User: The target is the high frequency lysogenization protein HflD homolog from Aeromonadales.

Target sequence: MADIKSETIALGALFQCCTQIQRIASTGYYDEKAVSCVLRALAVTDPKSVEDIYNPEYLTVGFKQIIDSLGKTDLAKGADTIVVTKMALKLITLAHSVERNQRIYQRLSDEIDALSKAVTTEHSDFLNDELCVSSINTQNNFHLFGSLYQSIISPNFAKLLIYGDERFLRDTDNQERIRALLLAGIRAVILWRQVGGRRRYLIFRRKEILKYAKMHV

Starting minibinder: MSLEEEKKEFQQDIELLKVILEYKSPKMKKEIIKELVKEFAEVNPDKKDQYKFKKWLYEELEIKED

Folding the sequences together gives this model.
């Protein structure tokens, strides 16, 4: 049985990706630290633990979204909560489909490893300094990771539609940011499943998930 | 997207969404339905399908319609 800490951290990363995708789609803005935390995870290839991939201190945005999605709170933006929650559930489905397709999963793993090596070689502190936002959140990195999503995921699986304001969605830079965050979300789901997370546990472990998320906001 | 395709996609998560909604106020449940229909309307402009989807959501999620 996976521990609730590792499961909730990975779930927090998934929800954090979804919040930032929705924020870009609706406003053109994103939280720099929230994005760098989940984008950095794509470059971590041999983790010893979930904490090697994600520092829970930088997942506050994702944990707050878990509370809003699964908890009793009727926040002022409550209806937007369902949009982010549905996106997370769709990513769970998409990532599971990716895992089941061994050829695509292997190709994705190989290409992420190659890209991660290139990025970490150019920025030697990339994995050692989670506060290095300017090195992580470059448009070139968004392009590189987003291109993997576009080339490997988009042609082989059901399209995941992102709804928002056309002014922001038609912007090529925002499209690249969204694609990179979708890939980061797939990474988070795969990790979540590896540490024992399952869709049904959102119901059966709901109280424990909320307890952990609330302790770290 | 057709009405039947949207129902099928939504059906995968119906039990989880019922649990999530159990913890929301009646006002919030109605706002959530409104947002779901708004999203569907972006990919299906047929007003009859949108109305059918709305009624289906109220029934499947066990929410009282005023």
């Amino acid at each position: 049985m996976a521990d609730i800490k590792s499961e909730t951290i990975a779930l927090g990363a998934l929800f954090q990706c979804c919040t930032q995708i929705q924020r870009i789609a609706s406003t053109g803005y994103y939280d720099e630290k929230a994005v760098s935390c989940v984008l950095r995870a794509l470059a971590v290839t041999d983790p010893k633990s979930v904490e090697d991939i994600y520092n829970p201190e930088y997942l506050t945005v994702g944990f707050k979204q878990i509370i809003d999605s699964l908890g009793k709170t009727d926040l002022a933006k409550g209806a937007d909560t369902i949009v982010v929650t549905k996106m997370a559930l769709k990513l769970i489905t998409l990532a599971h489909s990716v895992e089941r397709n061994q050829r695509i999963y292997q190709r994705l793993s190989d290409e992420i490893d190659a890209l991660s090596k290139a990025v970490t070689t150019e920025h030697s502190d990339f994995l050692n300094d989670e506060l290095c936002v300017s090195s992580i959140n470059t448009q070139n990195n968004f392009h590189l990771f987003g291109s993997l999503y576009q080339s490997i995921i988009s042609p082989n699986f059901a399209k995941l539609l992102i709804y928002g304001d056309e002014r922001f969605l038609r912007d090529t830079d925002n499209q690249e940011r969204i694609r990179a965050l979708l890939l980061a979300g797939i990474r988070a789901v795969i990790l979540w499943r590896q540490v024992g997370g399952r869709r049904r546990y959102l119901i059966f472990r709901r109280k424990e998930i909320l307890k952990y998320a609330k302790m770290h906001v | 997207m057709s009405l039947e395709e949207e129902k099928k996609e939504f059906q995968q998560d119906i039990e989880l969404l019922k649990v999530i909604l159990e913890y929301k106020s009646p006002k919030m449940k109605k706002e959530i339905i409104k947002e779901l229909v708004k999203e569907f309307a972006e990919v299906n402009p047929d007003k009859k399908d949108q109305y059918k989807f709305k009624k289906w959501l109220y029934e499947e999620l066990e929410i009282k319609e005023d």

Reply: All structures and binding outcomes here are computer predictions, not measurements.

User: Do tryptophan in place of the binder's Asp13, methionine in place of Leu16 and glutamine in place of both Tyr23 and Ile32 undermine the starting design?

Reply: Yes, they undermine predicted binding. Neither design docks convincingly, so contacts cannot explain why. The start remains the current lead.

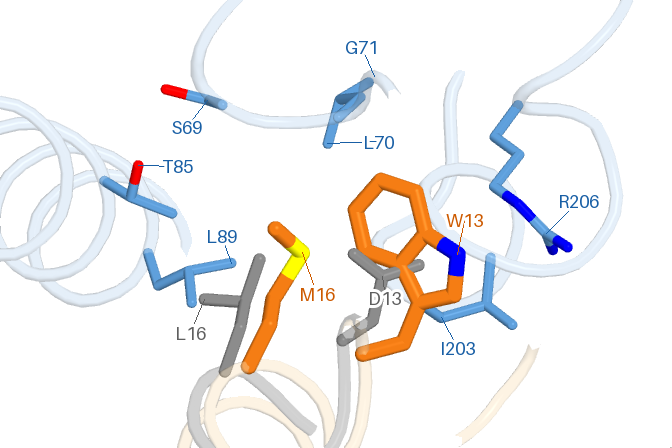
Met16 and Trp13 (orange) and the old side chains (gray) are overlaid in the variant's pose near target Leu70, Leu89 and Ile203 (blue). Here and below, any dashes link polar atoms that lie close in one sampled model; only those that persist from model to model count as bonds in the text.

User: Is predicted binding worse with tyrosine in place of Glu9, glutamate in place of Gln12, isoleucine in place of Leu16 and glutamine in place of Glu39?

Reply: No, it is predicted to be far better, and this becomes the current lead. A defined interface appears. On the binder's first helix, Tyr9 rests against target Lys90 with a backbone hydrogen bond, Glu12 hydrogen-bonds to target Thr93, and hydrophobic Ile16 nestles among target Leu89, Arg199 and Ile203. On the second, Gln39 hydrogen-bonds to target Lys86 and meets Tyr163. No mutation can be credited alone.

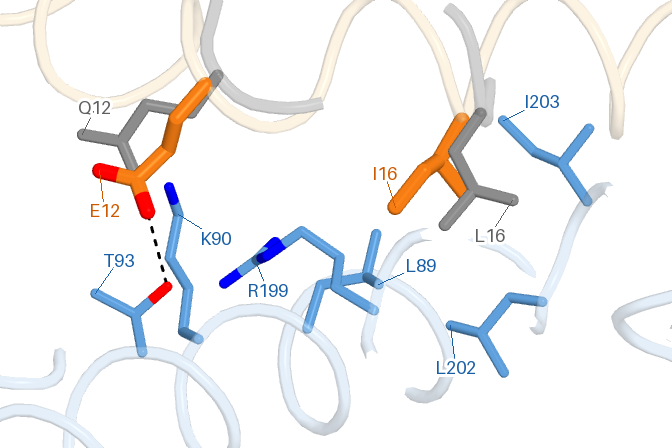
Ile16 and Glu12 appear with target Leu89, Thr93, Arg199 and Ile203.

User: What happens to modelled affinity with aspartate in place of Glu12, valine in place of Lys24 and Gln39, and methionine in place of Glu31?

Reply: Predicted affinity falls sharply, and docking becomes uncertain. All the replaced residues make hydrogen bonds, including loop residue Lys24 to the backbone of target Asp68, Ser69 and Gly71. Valine and methionine side chains cannot supply those bonds.

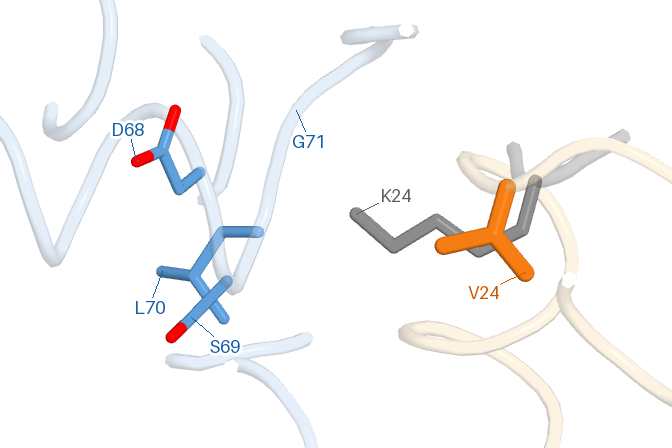
Val24, overlaid on the lead's pose, appears with target Asp68, Ser69 and Gly71.

User: True or false: aspartate in place of Glu12, with asparagine in place of Ser25, would outperform the current lead.

Reply: False, it is predicted to underperform badly, with no reliable placement. Ser25 only grazes target Asp74, so the likelier cause is that the shorter aspartate cannot reach target Thr93.

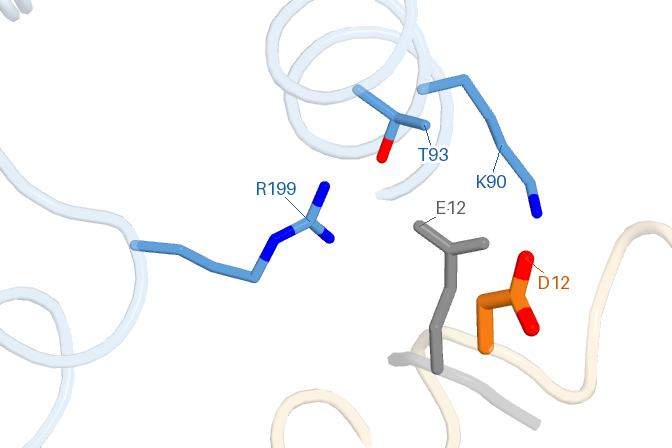
Asp12 appears with target Lys90, Thr93 and Arg199.

User: Which is predicted to bind more tightly, the current lead or a variant with phenylalanine in place of Ile20 and lysine in place of Gln39?

Reply: The lead, by a wide predicted margin. The variant finds no clear fit. Phenylalanine may crowd target Leu70, where Ile20 sits, and lysine may repel target Lys86.

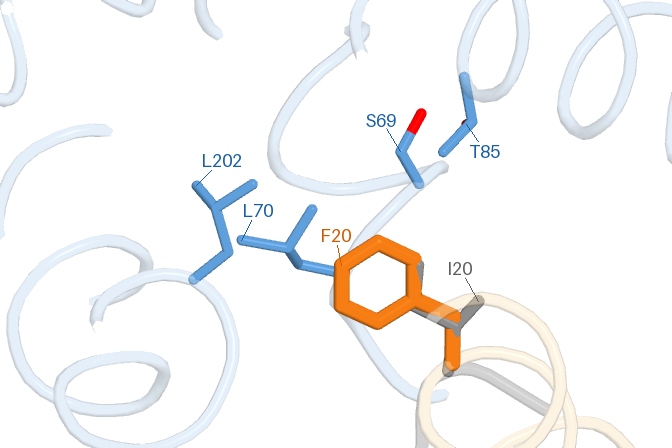
Phe20 appears with target Leu70, Thr85 and Leu202.

User: Do alanine in place of Asp13 and aspartate in place of Tyr23 undermine what the current lead does well?

Reply: Yes, predicted binding suffers greatly, and the pose is unresolved. Asp13 forms salt bridges with target Lys90 and Arg199, which alanine cannot do. Tyr23 lies against target Lys72 and Arg206, hydrogen-bonding to the latter. Either loss could matter.

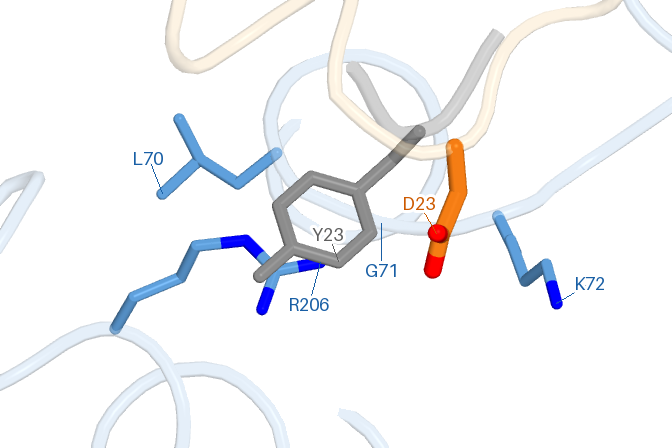
Asp23, overlaid on the lead's pose, appears with target Lys72 and Arg206.

User: Is computed binding worse with serine in place of Asp13 and Leu17, alanine in place of Val19 and glutamine in place of Glu31?

Reply: Yes, it is predicted to be worse. The binder sits differently: both serines only skim target Ile203, while Ala19 meets target Leu89 and Gln31 meets target Phe204. Losing the salt bridges and Leu17's hydrophobic contact with Leu89 plausibly frees it to move.

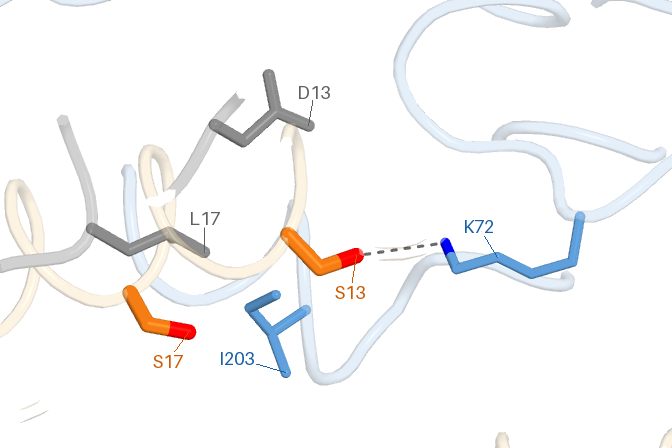
Ser13 and Ser17 appear with target Lys72 and Ile203, the lead overlaid on the variant's pose.

User: What happens to predicted affinity with glycine in place of Tyr23 and threonine in place of Lys24?

Reply: Computed affinity drops steeply, with no dependable pose. Glycine removes the ring lying against target Arg206 and may loosen the helix, while threonine is probably too short to reach the target backbone around Gly71.

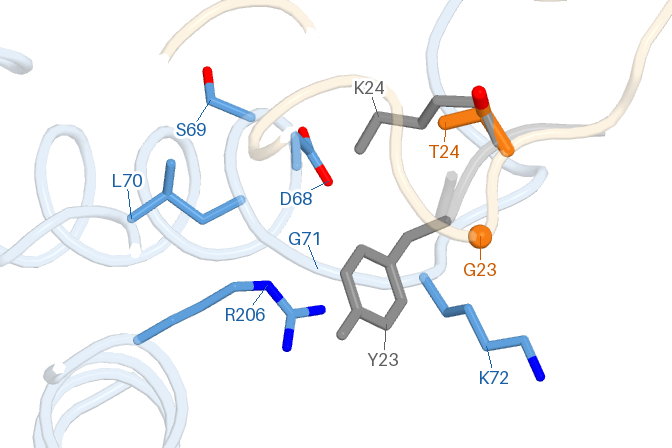
Gly23 and Thr24, overlaid on the lead's pose, appear with target Gly71, Lys72 and Arg206.

User: True or false: leucine in place of both Phe10 and Ile16 would outperform the current lead.

Reply: False, it is expected to underperform. Leu10 still touches target Lys86, and Leu16 keeps isoleucine's partners while adding target Leu202. Binder Glu6 gains a salt bridge to Lys86, but binder Leu17 leaves target Leu89. These contacts do not clearly explain the decline.

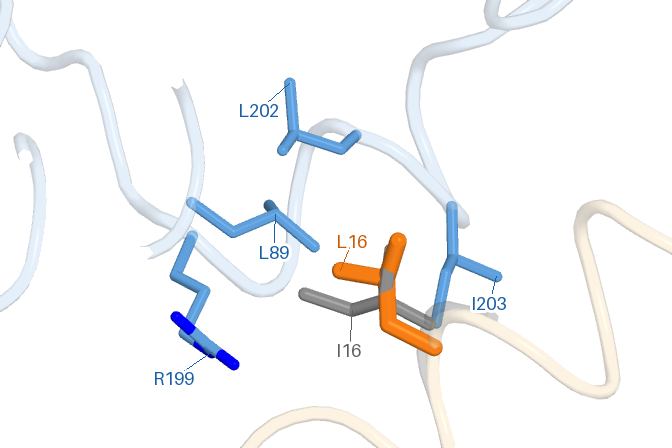
Leu16 appears with target Leu89, Arg199, Leu202 and Ile203.

User: Which is expected to bind more tightly, the current lead or a variant with aspartate in place of Tyr9, glutamine in place of Phe10 and Glu12, and valine in place of Ile16?

Reply: The prediction favors the lead by far. The variant cannot be placed reliably, perhaps because it lacks the rings that lie along target Lys90 and Lys86, and valine fills less space beside target Leu89.

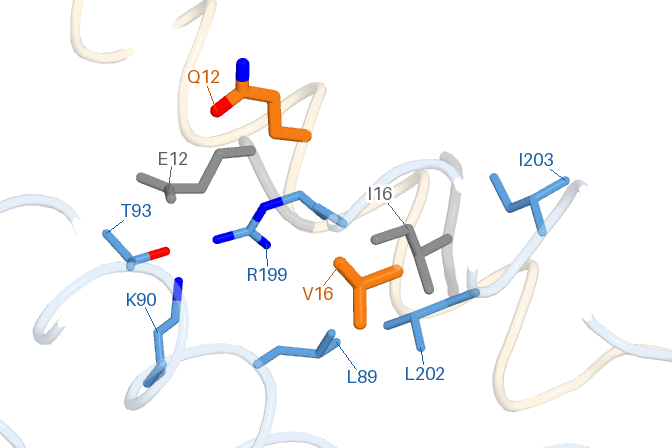
Val16 and Gln12, overlaid on the lead's pose, appear with target Leu89, Thr93 and Ile203.

User: Do glutamate in place of Ile20 and methionine in place of Gln39 undermine the current lead?

Reply: Yes, severely, in the prediction. The binder shifts: Met39 lies against target Arg199 and Ile203 instead of Lys86 and Tyr163, and Glu20 hardly makes contact. A charge probably suits target Leu70 poorly.

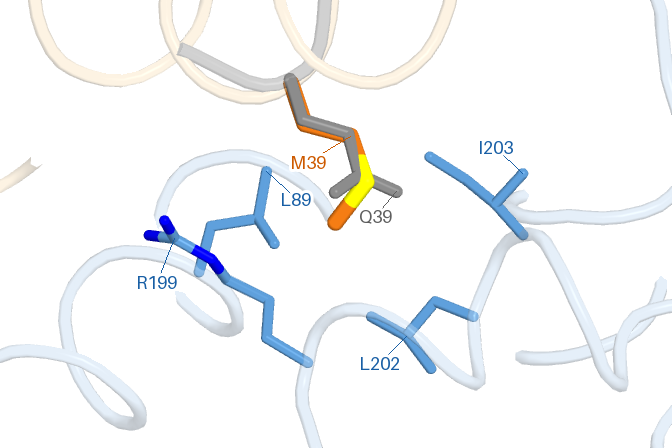
Met39 appears with target Arg199 and Ile203, the lead overlaid on the variant's pose.

User: Is modelled binding worse with aspartate in place of Tyr23 and isoleucine in place of Glu35?

Reply: No, it is predicted to be better, and this becomes the current lead. Asp23 forms a salt bridge with target Arg206. Ile35 gives up target Val83 but keeps Ala79 and Ile82, a nonpolar patch that probably prefers it to glutamate. Binder Met28 and Ile32 also gain contact with Ala79, although Lys24 loses its bond to target Ser69. Either mutation could drive the gain, which suggests that the earlier Asp23 variant suffered from losing Asp13.

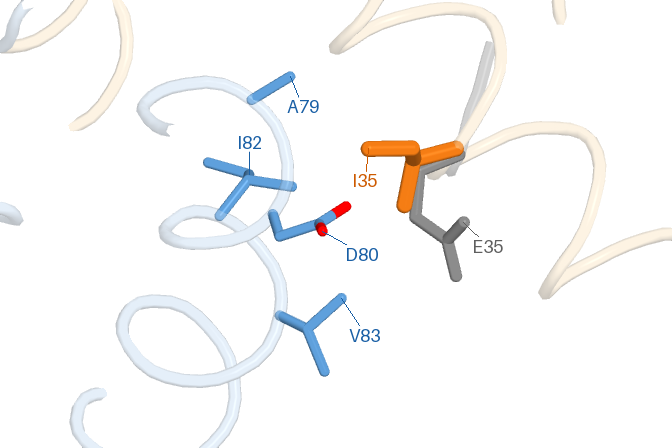
Ile35 appears with target Ala79, Ile82 and Val83.

User: What happens to predicted affinity with glutamine in place of Asp13 and serine in place of Ile20?

Reply: Modelled affinity falls heavily, and the docking is unclear. Glutamine lacks the charge to pair with target Lys90 and Arg199, and serine offers target Leu70 little hydrophobic surface.

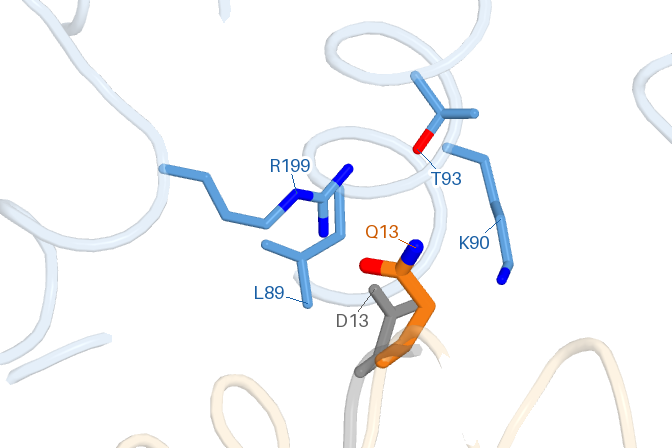
Gln13, overlaid on the lead's pose, appears with target Leu89, Lys90 and Arg199.

User: True or false: lysine in place of Phe10, methionine in place of Glu15, tyrosine in place of Ile16 and phenylalanine in place of Ile35 would outperform the current lead.

Reply: False, the variant is predicted to fall far short, without a settled pose. The new rings may overfill the isoleucines' sites beside target Leu89 and Ile82, and Lys10 may repel target Lys86.

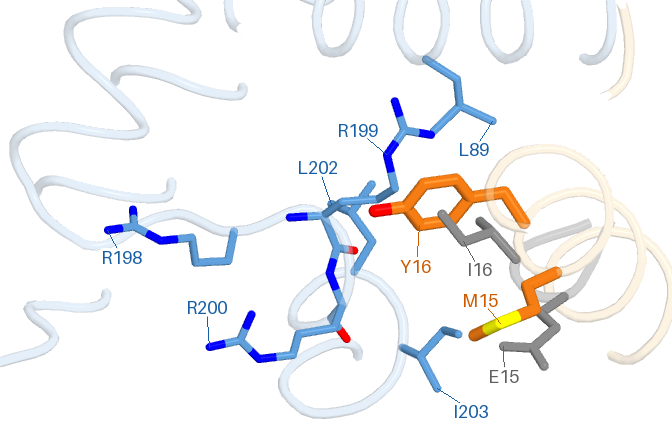
Tyr16 and Met15, overlaid on the lead's pose, appear with target Leu89, Arg199 and Ile203.

User: Which is predicted to bind more tightly, the current lead or a variant with leucine in place of Asp13, valine in place of Ile32 and Gln39, and phenylalanine in place of Ile35?

Reply: The lead, by a large computed margin. No trustworthy pose emerges for the variant. It removes the groups that bond to target Lys90, Arg199 and Lys86, and may fit less snugly over Ala79 and Ile82.

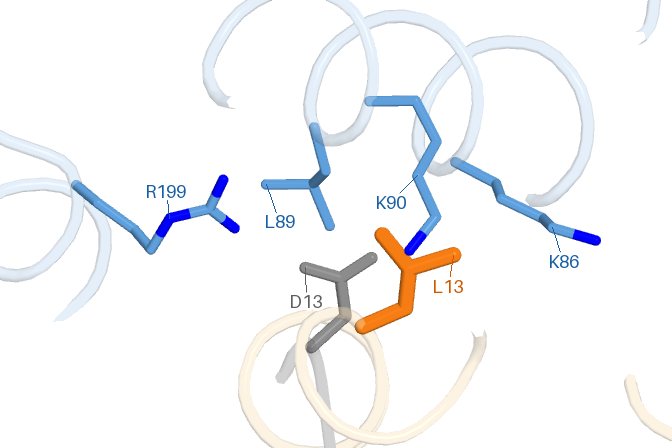
Leu13, overlaid on the lead's pose, appears with target Leu89, Lys90 and Arg199.

User: Do threonine in place of Tyr9, tryptophan in place of Val19, leucine in place of Glu31 and methionine in place of Glu42 undermine the current lead?

Reply: Yes, predicted binding is far weaker. Trp19 keeps target Ile203 and a backbone hydrogen bond to Arg206 but no longer rests against that arginine, and binder Glu12 loses its close fit with target Thr93. Most contacts survive, leaving the size of the drop unexplained.

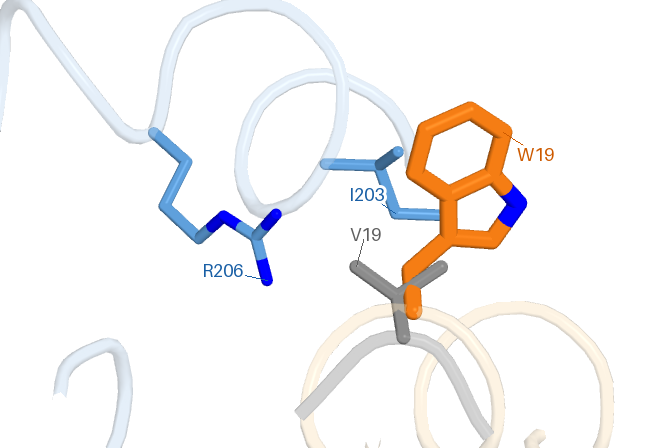
Trp19 appears with target Ile203 and Arg206.

User: Which design is best overall?

Reply: The one carrying Tyr9, Glu12, Ile16, Asp23, Ile35 and Gln39. It is predicted to bind far better than the start, with a confidently modelled interface.

Its sequence: MSLEEEKKYFQEDIEILKVILEDKSPKMKKEIIKILVKQFAEVNPDKKDQYKFKKWLYEELEIKED

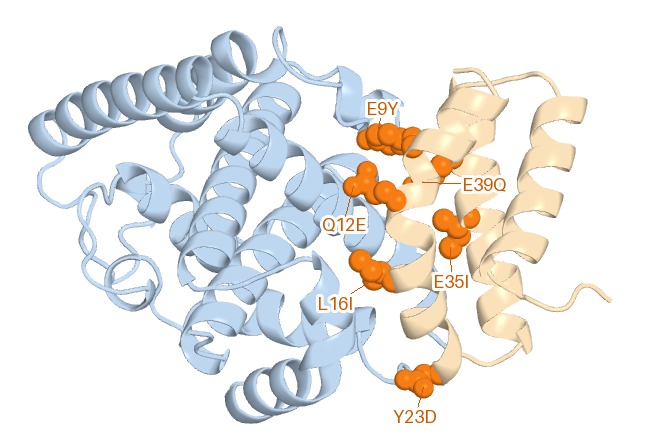
The whole complex shows the target in pale blue, the binder in pale orange and the mutated side chains as orange spheres.

User: What does this target want from a binder?

Reply: The predictions favor a hydrophobic core edged with acidic and polar groups, though each position's role is inferred from combined mutations. On the first helix, that means Ile16, Leu17, Val19 and Ile20 covering target Leu89, Ile203 and Leu70, with aromatic rings at 9 and 10 along target Lys90 and Lys86. Asp13 pairs with target Lys90 and Arg199, Asp23 with target Arg206, and Glu12 reaches target Thr93.

Beyond that helix, they favor Lys24 bonding to the target backbone at Gly71, aliphatic residues at 32 and 35 over target Ala79 and Ile82, and Gln39 bonding to target Lys86. They argue against neutralizing Asp13, shortening Glu12 or Lys24, making position 20 polar, putting rings at 16, 20 or 35, and facing target Lys86 with positive charge.